A minibinder against a bacterial ABC-type xenobiotic transporter

A lone tryptophan marks this site on the target, a bacterial ABC-type xenobiotic transporter, where it sits among leucines, a methionine and many charged side chains. The binder is a helical miniprotein of 90 residues. Every structure here is predicted, and every effect on binding comes from a model's assessment of the interface, with nothing measured.

Target sequence: MGGATVFPMTRNDNNPDGGRNAVTVRGLVKHYGETRALDGVDLDVREGTVMGVLGPNGAGKTTLVRILSTLLAPDSGHATVAGYDVVRQPRQLRRVIGLTGQYASVDEKLPGWENLYMIGRLLDLSRKDARARADELLERFSLTDAARRPASTYSGGMRRRLDLAASMIGRPTVLFLDEPTTGLDPRTRNEVWDEVQAMVGDGVTVLLTTQYMEEAEQLASELTVVDRGKVIAGGRIEELKAKVGGRTLRVRPADARELSPLAGMLDELGITGLASTTVDAETGSLLVPVLSDEQLTAVVGAVTARGITIASITTELPSLDEVFLSLTGHRASAPQEARPAESREEVAV

Starting binder: PTETERKVNEFVKIIEKNKDKIADGLVKQLESKNEEEYKKDKEAIKQIIDDGLEIIQEYKKDEDNADVLIQLFIQYVKQGVKLYKIMKRD

The predicted pose of the binder on its target:
């Protein structure tokens, strides 16, 4: 580190909680010939939080992570990670970050313990410290029983947990996760999600990329939505939902037999611009999407005027899936179904 | 010494004997720009090899399987060279 000047982290208008930023990106550009992989990206990630970068394949997510982790130089723009400039201070930056599968990676032929020990020694931990860290991380990620068998014998979920453990050997302050649950079954995804939340609980800042809305909603405290190399929306999930507008009115009559009459009444009234209602039979509720305060007032008035006992009337923000569609004109990918595990290790030799 | 220790000791001797040649092969991956950088890169690779040998000699008493130890060395050097290449870029 010797004598290098570290720029202070900065706050911006897109960080509503006012905390210090672990990652700051301004006008970041990367082009490959005519392809604009990043075309002026701005991004802030608050210390100790999870930023989800949501977008389709090809939107620029991987390029962003590669630049922020110093594996790829930007064409222009500025970025800092943990106070270090990605262009001018890459050595200092690399010592404080983790990136699954890219710097030091798990070998399929070695047992889990030996993988973690090797990575510790590669990162200049002493023999004693590398042993202790390997033991600690195997226990934390619930891999102790499998520690002495080759990683090739691990299930996809176990392998993903070992990859996460490996990224934590050096005790990073910022961790980059590139589509961390892609290809995992639902139970295994939940286990990985729990581990990510535990890391954040310990104060680690996480930037994760995903094309899947459920992963973003489960893990991220804030979202940045990218499309074709540009940030098209960002903020806390609830603020994004509010920003795109629209609400769903949930009406629950005391008597569920009133559901069909209520739906019929609203159809018959012909309220201008009102979307089709739906019935949630499980809760005994009528769901009425409304786009304006005028529509909301009209629906509430009509329901109230009917003179039946209403157990509740509430409003709900749009789902994140609806937000994504509104911003991009297409839906996010469906939750990932279970797939056989695939190696994410890059082979360079 | 155990059978594992004997196999590891033999492996160590082979690597030590051939270390300079092995380093010459590995340094090609680093694409050194001039003779001064080549010499620096080659010395860094020799240090990685020496560190890998030290690791498996320390660990050989704890491990029954010489193939695991040899694989550990191979991966330590392979990934160490990759990491060195990444880290020298600035």

In the starting model, the binder's third helix lays L72, Q75 and Y76 across a patch formed by target L110, M118 and L122, while its C-terminal end reaches target R91 and R94. The second helix faces target W113, E114, R121, R127 and R131. Each variant is made from, and compared with, the best design so far, which we call the incumbent.

D90N changes the binder's terminal residue, which rests against target P90 and forms a salt bridge with R91. Computed binding stays about level, so the starting design remains the incumbent. The asparagine only grazes target V87 and P90, while binder R89 gains a hydrogen bond to the backbone of target L71. Either the salt bridge is worth little or the new bond offsets its loss.

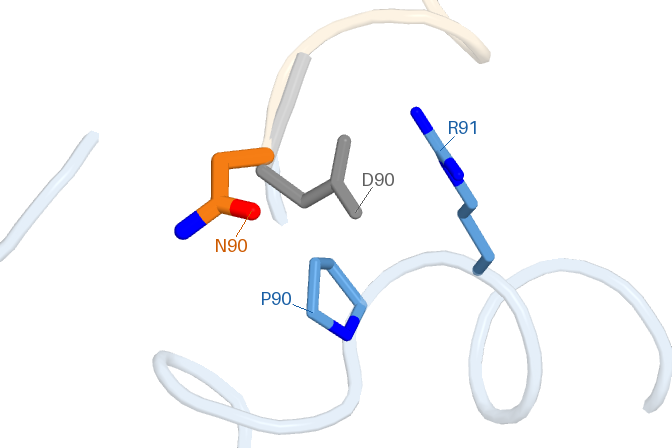
D90N beside target P90 and R91, with the old side chain gray, the new one orange and target residues blue. Dashes in these pictures mark polar contacts in a single prediction; only those that persist from model to model count as bonds in the text.

Y76E replaces a third-helix tyrosine that lies against target M118, R121 and L122. Computed binding goes down sharply, and the mutation is dropped. The binder can no longer be placed with confidence, so there are no new contacts to read. Presumably a carboxylate is a poor substitute for a ring against methionine and leucine, even with an arginine nearby.

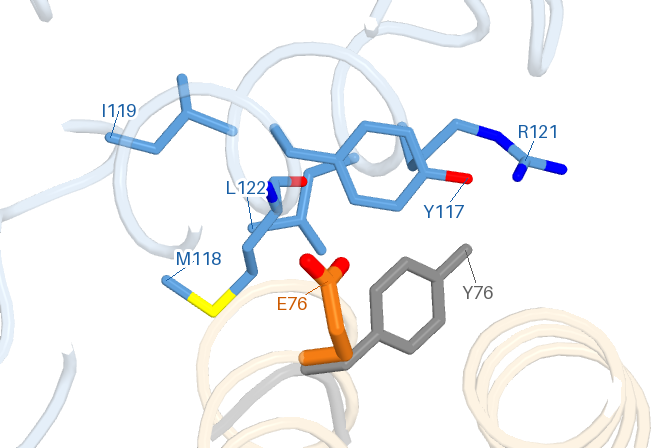
Y76E laid onto the earlier design's pose, with target Y117, M118, I119, R121 and L122.

Y76Q swaps the same ring, over target M118, R121 and L122, for a neutral amide. Again computed binding goes far down, and the tyrosine stays. This variant also lacks a reliable pose. Charge alone therefore seems an insufficient explanation, and the lost aromatic surface is the likelier common cause.

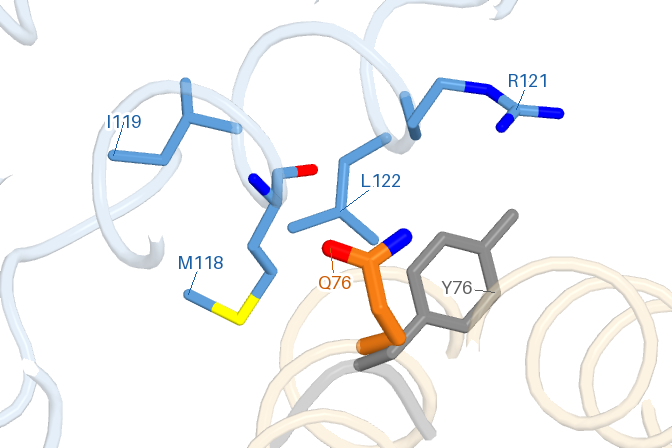
Y76Q laid onto the earlier design's pose, with target M118, I119, R121 and L122.

V68H alters a valine early in the third helix that touches target E114. Computed binding goes down, and the incumbent stands. The histidine reaches target P111 and hydrogen-bonds to E114, but binder Y59 loses its own bond to that glutamate. The links from binder D62 to target R131 and from binder Q71 to target D107 also vanish. The larger, polar ring probably makes its contacts at its neighbors' expense.

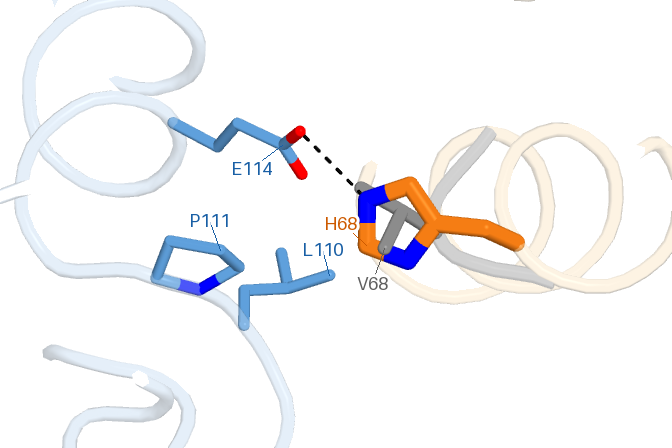
V68H with target L110, P111 and E114.

K82T shortens a third-helix lysine that donates a hydrogen bond to the backbone of target Q102. There is no real change in computed binding, and the mutation is not kept. The threonine finds no lasting partner, and binder R89 lets go of the backbone of target T70, which suggests that these bonds contribute little.

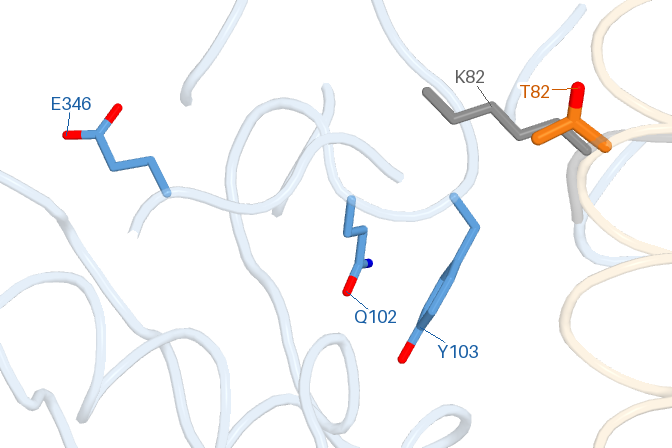
K82T with target Q102, Y103 and E346.

Near the end of the third helix, M87Q replaces a methionine that leans on target R94 and hydrogen-bonds through its backbone to R91. Computed binding goes up, making this variant the incumbent. The glutamine merely brushes those arginines, so the contacts do not explain the gain. A polar side chain may simply suit this charged edge better.

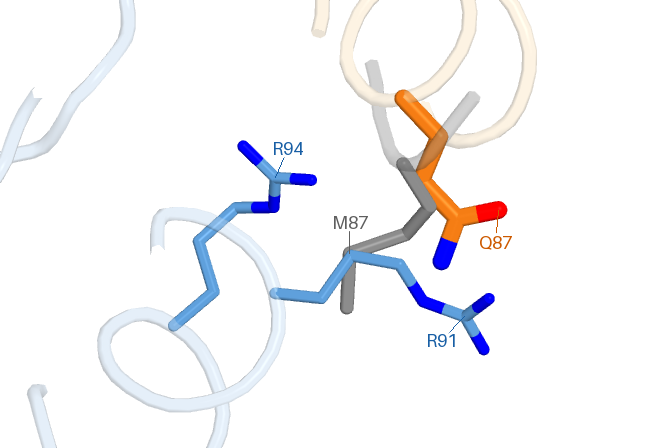
M87Q with target R91 and R94.

On the second helix, Y59R exchanges a tyrosine that touches target W113, E114 and R131 and hydrogen-bonds to the glutamate. Up goes computed binding, and the incumbent now carries Y59R+M87Q. The arginine lies along target W113 and Y117 and forms a salt bridge with E114. That ion pair, with a long side chain against aromatic rings, plausibly outweighs the nearby positive charge of target R131.

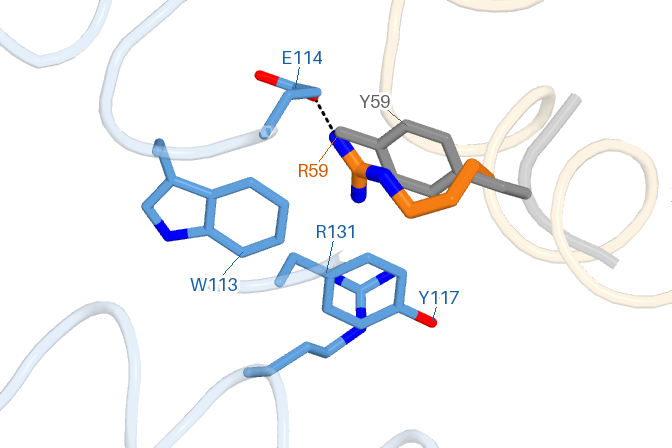
Y59R with target W113, E114, Y117 and R131.

R89L removes an arginine at the tip of the third helix that bonds to the backbone of target T70 but sits near the similarly charged R94. Computed binding holds steady, leaving the incumbent in place. The leucine makes no persistent contact, though binder I86 now touches target L71. Relief of repulsion may balance the lost bond.

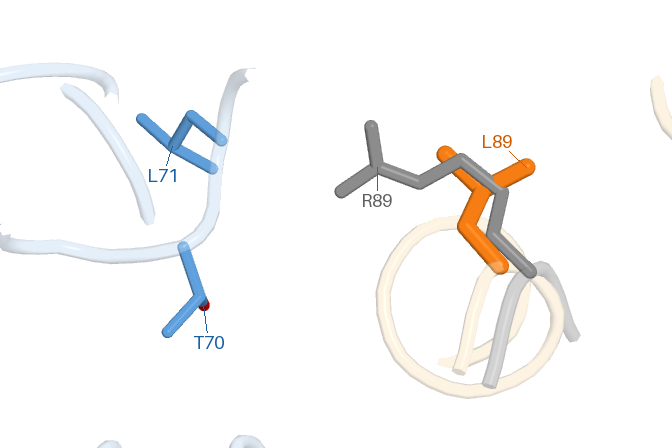
R89L with target T70 and L71.

R89D reverses the charge of that same arginine beside target T70 and R94. This too leaves computed binding about where it was, and is not adopted. The aspartate does not settle against R94 or any other target residue. With positive, nonpolar and negative side chains all faring alike, the position looks peripheral.

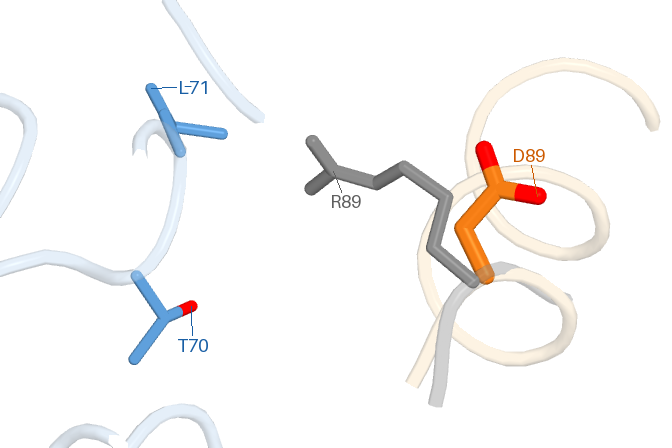
R89D with target T70 and L71.

Y76Q is now made in the Y59R+M87Q background, where the tyrosine still covers target M118, R121 and L122. Computed binding goes down steeply, and the variant is discarded. The glutamine retains only M118, and the binder shifts. Its D51 pairs with target R121 and R127, while its I55, E58 and R59 lose their packing against target R121, R127 and W113, respectively. The ring appears to seat the binder in a way that new salt bridges cannot replace.

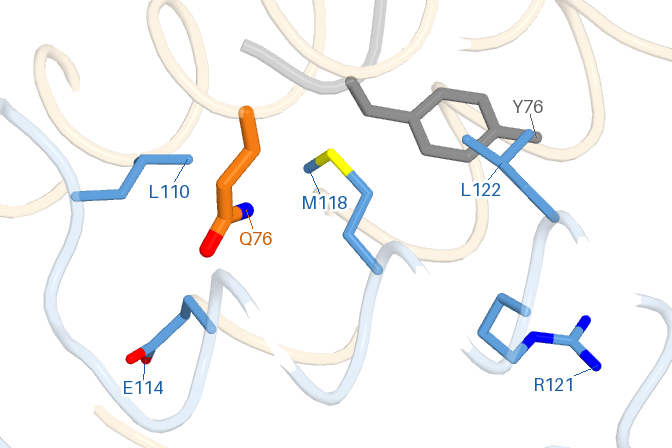
Y76Q with target L110, E114, M118, R121 and L122.

V68I adds a carbon to the binder valine, which in the incumbent touches target P111 and E114. Computed binding is essentially unmoved, so valine stays. Isoleucine meets the same residues. Set beside the histidine result, this suggests that a little extra bulk is tolerated if it remains aliphatic.

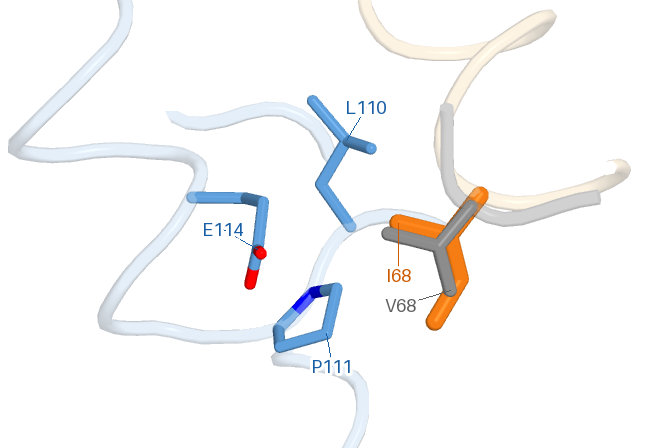
V68I with target L110, P111 and E114.

L83M changes a third-helix leucine nestled against target Y103 and L122. The variant roughly matches the incumbent in computed binding and does not displace it. Methionine keeps L122 but loses Y103. Elsewhere, the backbone of binder Q87 bonds to target R91, and binder R59 comes near the positive charge of target R148. These small gains and losses may cancel.

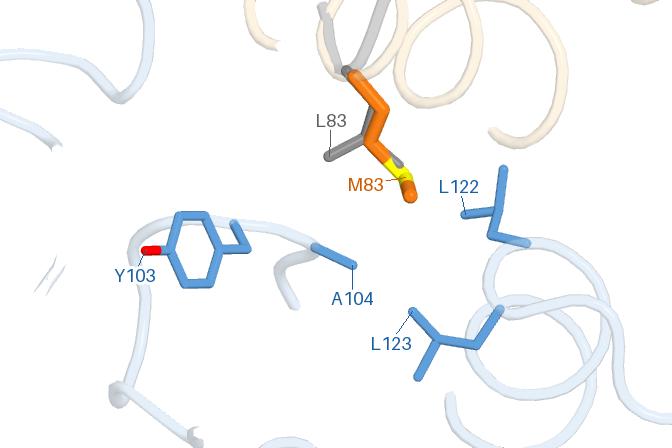
L83M with target Y103, A104, L122 and L123.

Q75N trims a methylene from a glutamine in the middle of the third helix that contacts target D107, L110 and M118. Computed binding goes down, so the glutamine is retained. Asparagine still meets D107 and M118 but misses L110, and binder V68 comes away from target E114. Since the amide is conserved, reach is probably what matters.

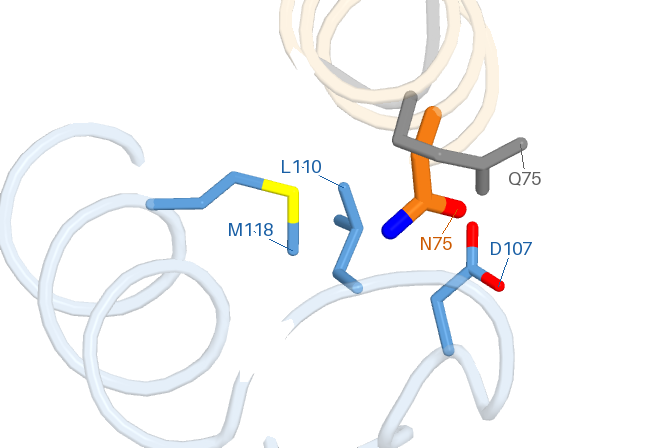
Q75N with target D107, L110 and M118.

R59E flips the charge of the binder arginine that lies on target W113 and Y117 and pairs with E114. Computed binding comes out about the same, and the incumbent keeps its arginine. The glutamate hydrogen-bonds to target Y117 and forms salt bridges with R127 and R131, while binder D62 also pairs with R127. The target offers both signs of charge here, which likely explains why either residue serves.

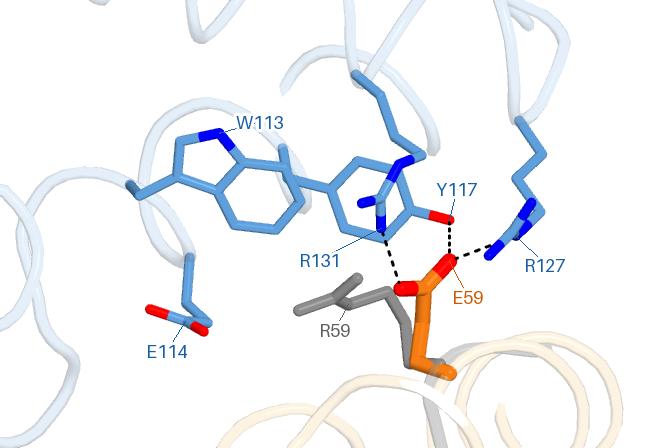
R59E with target W113, E114, Y117, R127 and R131.

L72M replaces a third-helix leucine that sits on target L110 and M118. Computed binding goes neither up nor down appreciably, and leucine is kept. The methionine preserves those contacts and extends to target E114 and Y117. Its wider reach may be offset by the cost of ordering a more flexible chain.

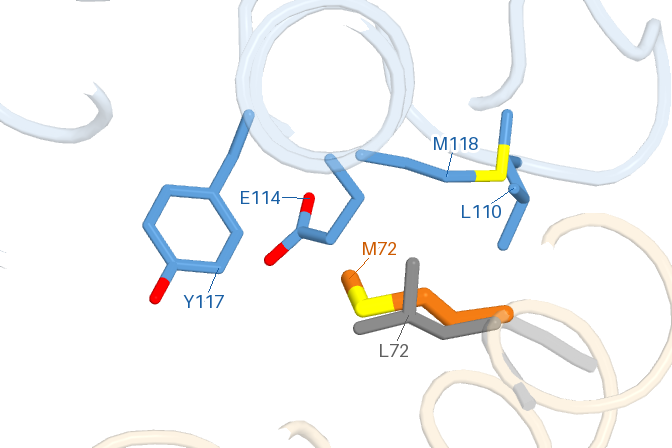
L72M with target L110, E114, Y117 and M118.

E58Q neutralizes a second-helix glutamate that forms a salt bridge with target R121 and rests against R127. Little happens to computed binding, and the incumbent is unchanged. The pose does move, leaving the glutamine without a stable partner. Binder I55 leaves target R121, and binder R59 leaves target W113 and Y117. In exchange, binder D51 pairs with R121 and the backbone of binder D50 bonds to R127, so other acidic residues on the binder seem to compensate.

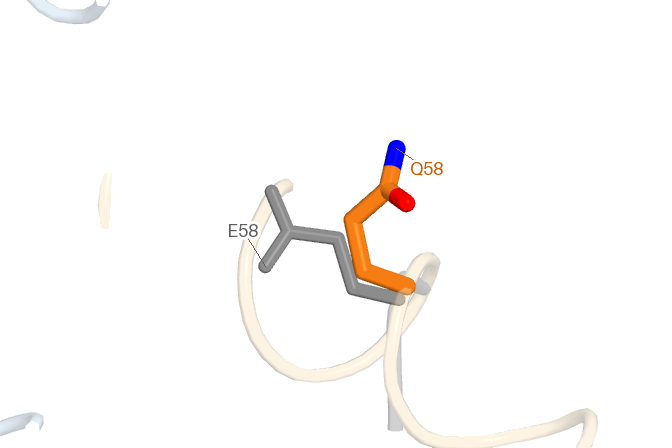
E58Q with the old binder laid onto the new pose and no target residue near enough to be drawn.

The best design overall is Y59R+M87Q. Its computed binding is far above that of the starting design, and its interface is predicted with confidence.

Final binder: PTETERKVNEFVKIIEKNKDKIADGLVKQLESKNEEEYKKDKEAIKQIIDDGLEIIQERKKDEDNADVLIQLFIQYVKQGVKLYKIQKRD

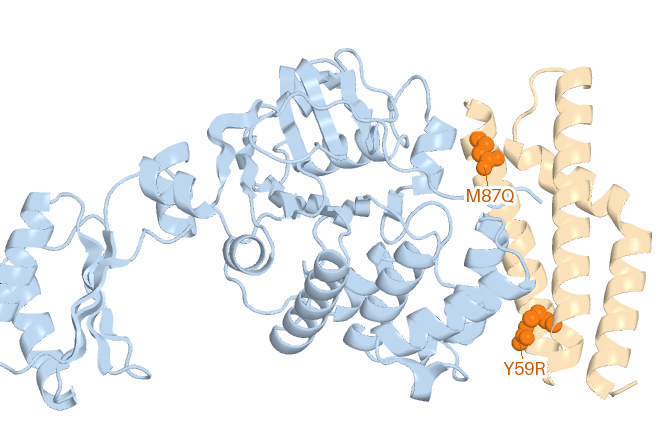
The whole final complex, with the target pale blue, the binder pale orange and the side chains changed by Y59R+M87Q as orange spheres.

The predictions favor, above all, keeping the aromatic ring of binder Y76 against target M118, R121 and L122. Around it they favor a side chain with glutamine's reach at 75, a small aliphatic residue at 68, and leucine or methionine at 72 and 83. On the second helix, position 59 does best with a charged residue, either arginine facing target E114 or glutamate facing target R127 and R131. Near target R91 and R94, glutamine is preferred to methionine at binder position 87, while 82, 89 and 90 tolerate the changes tried, as does 58 with a shift in pose. The things to avoid, for predicted binding, are histidine at 68, a shorter amide at 75, and especially glutamate or glutamine in place of the ring at 76.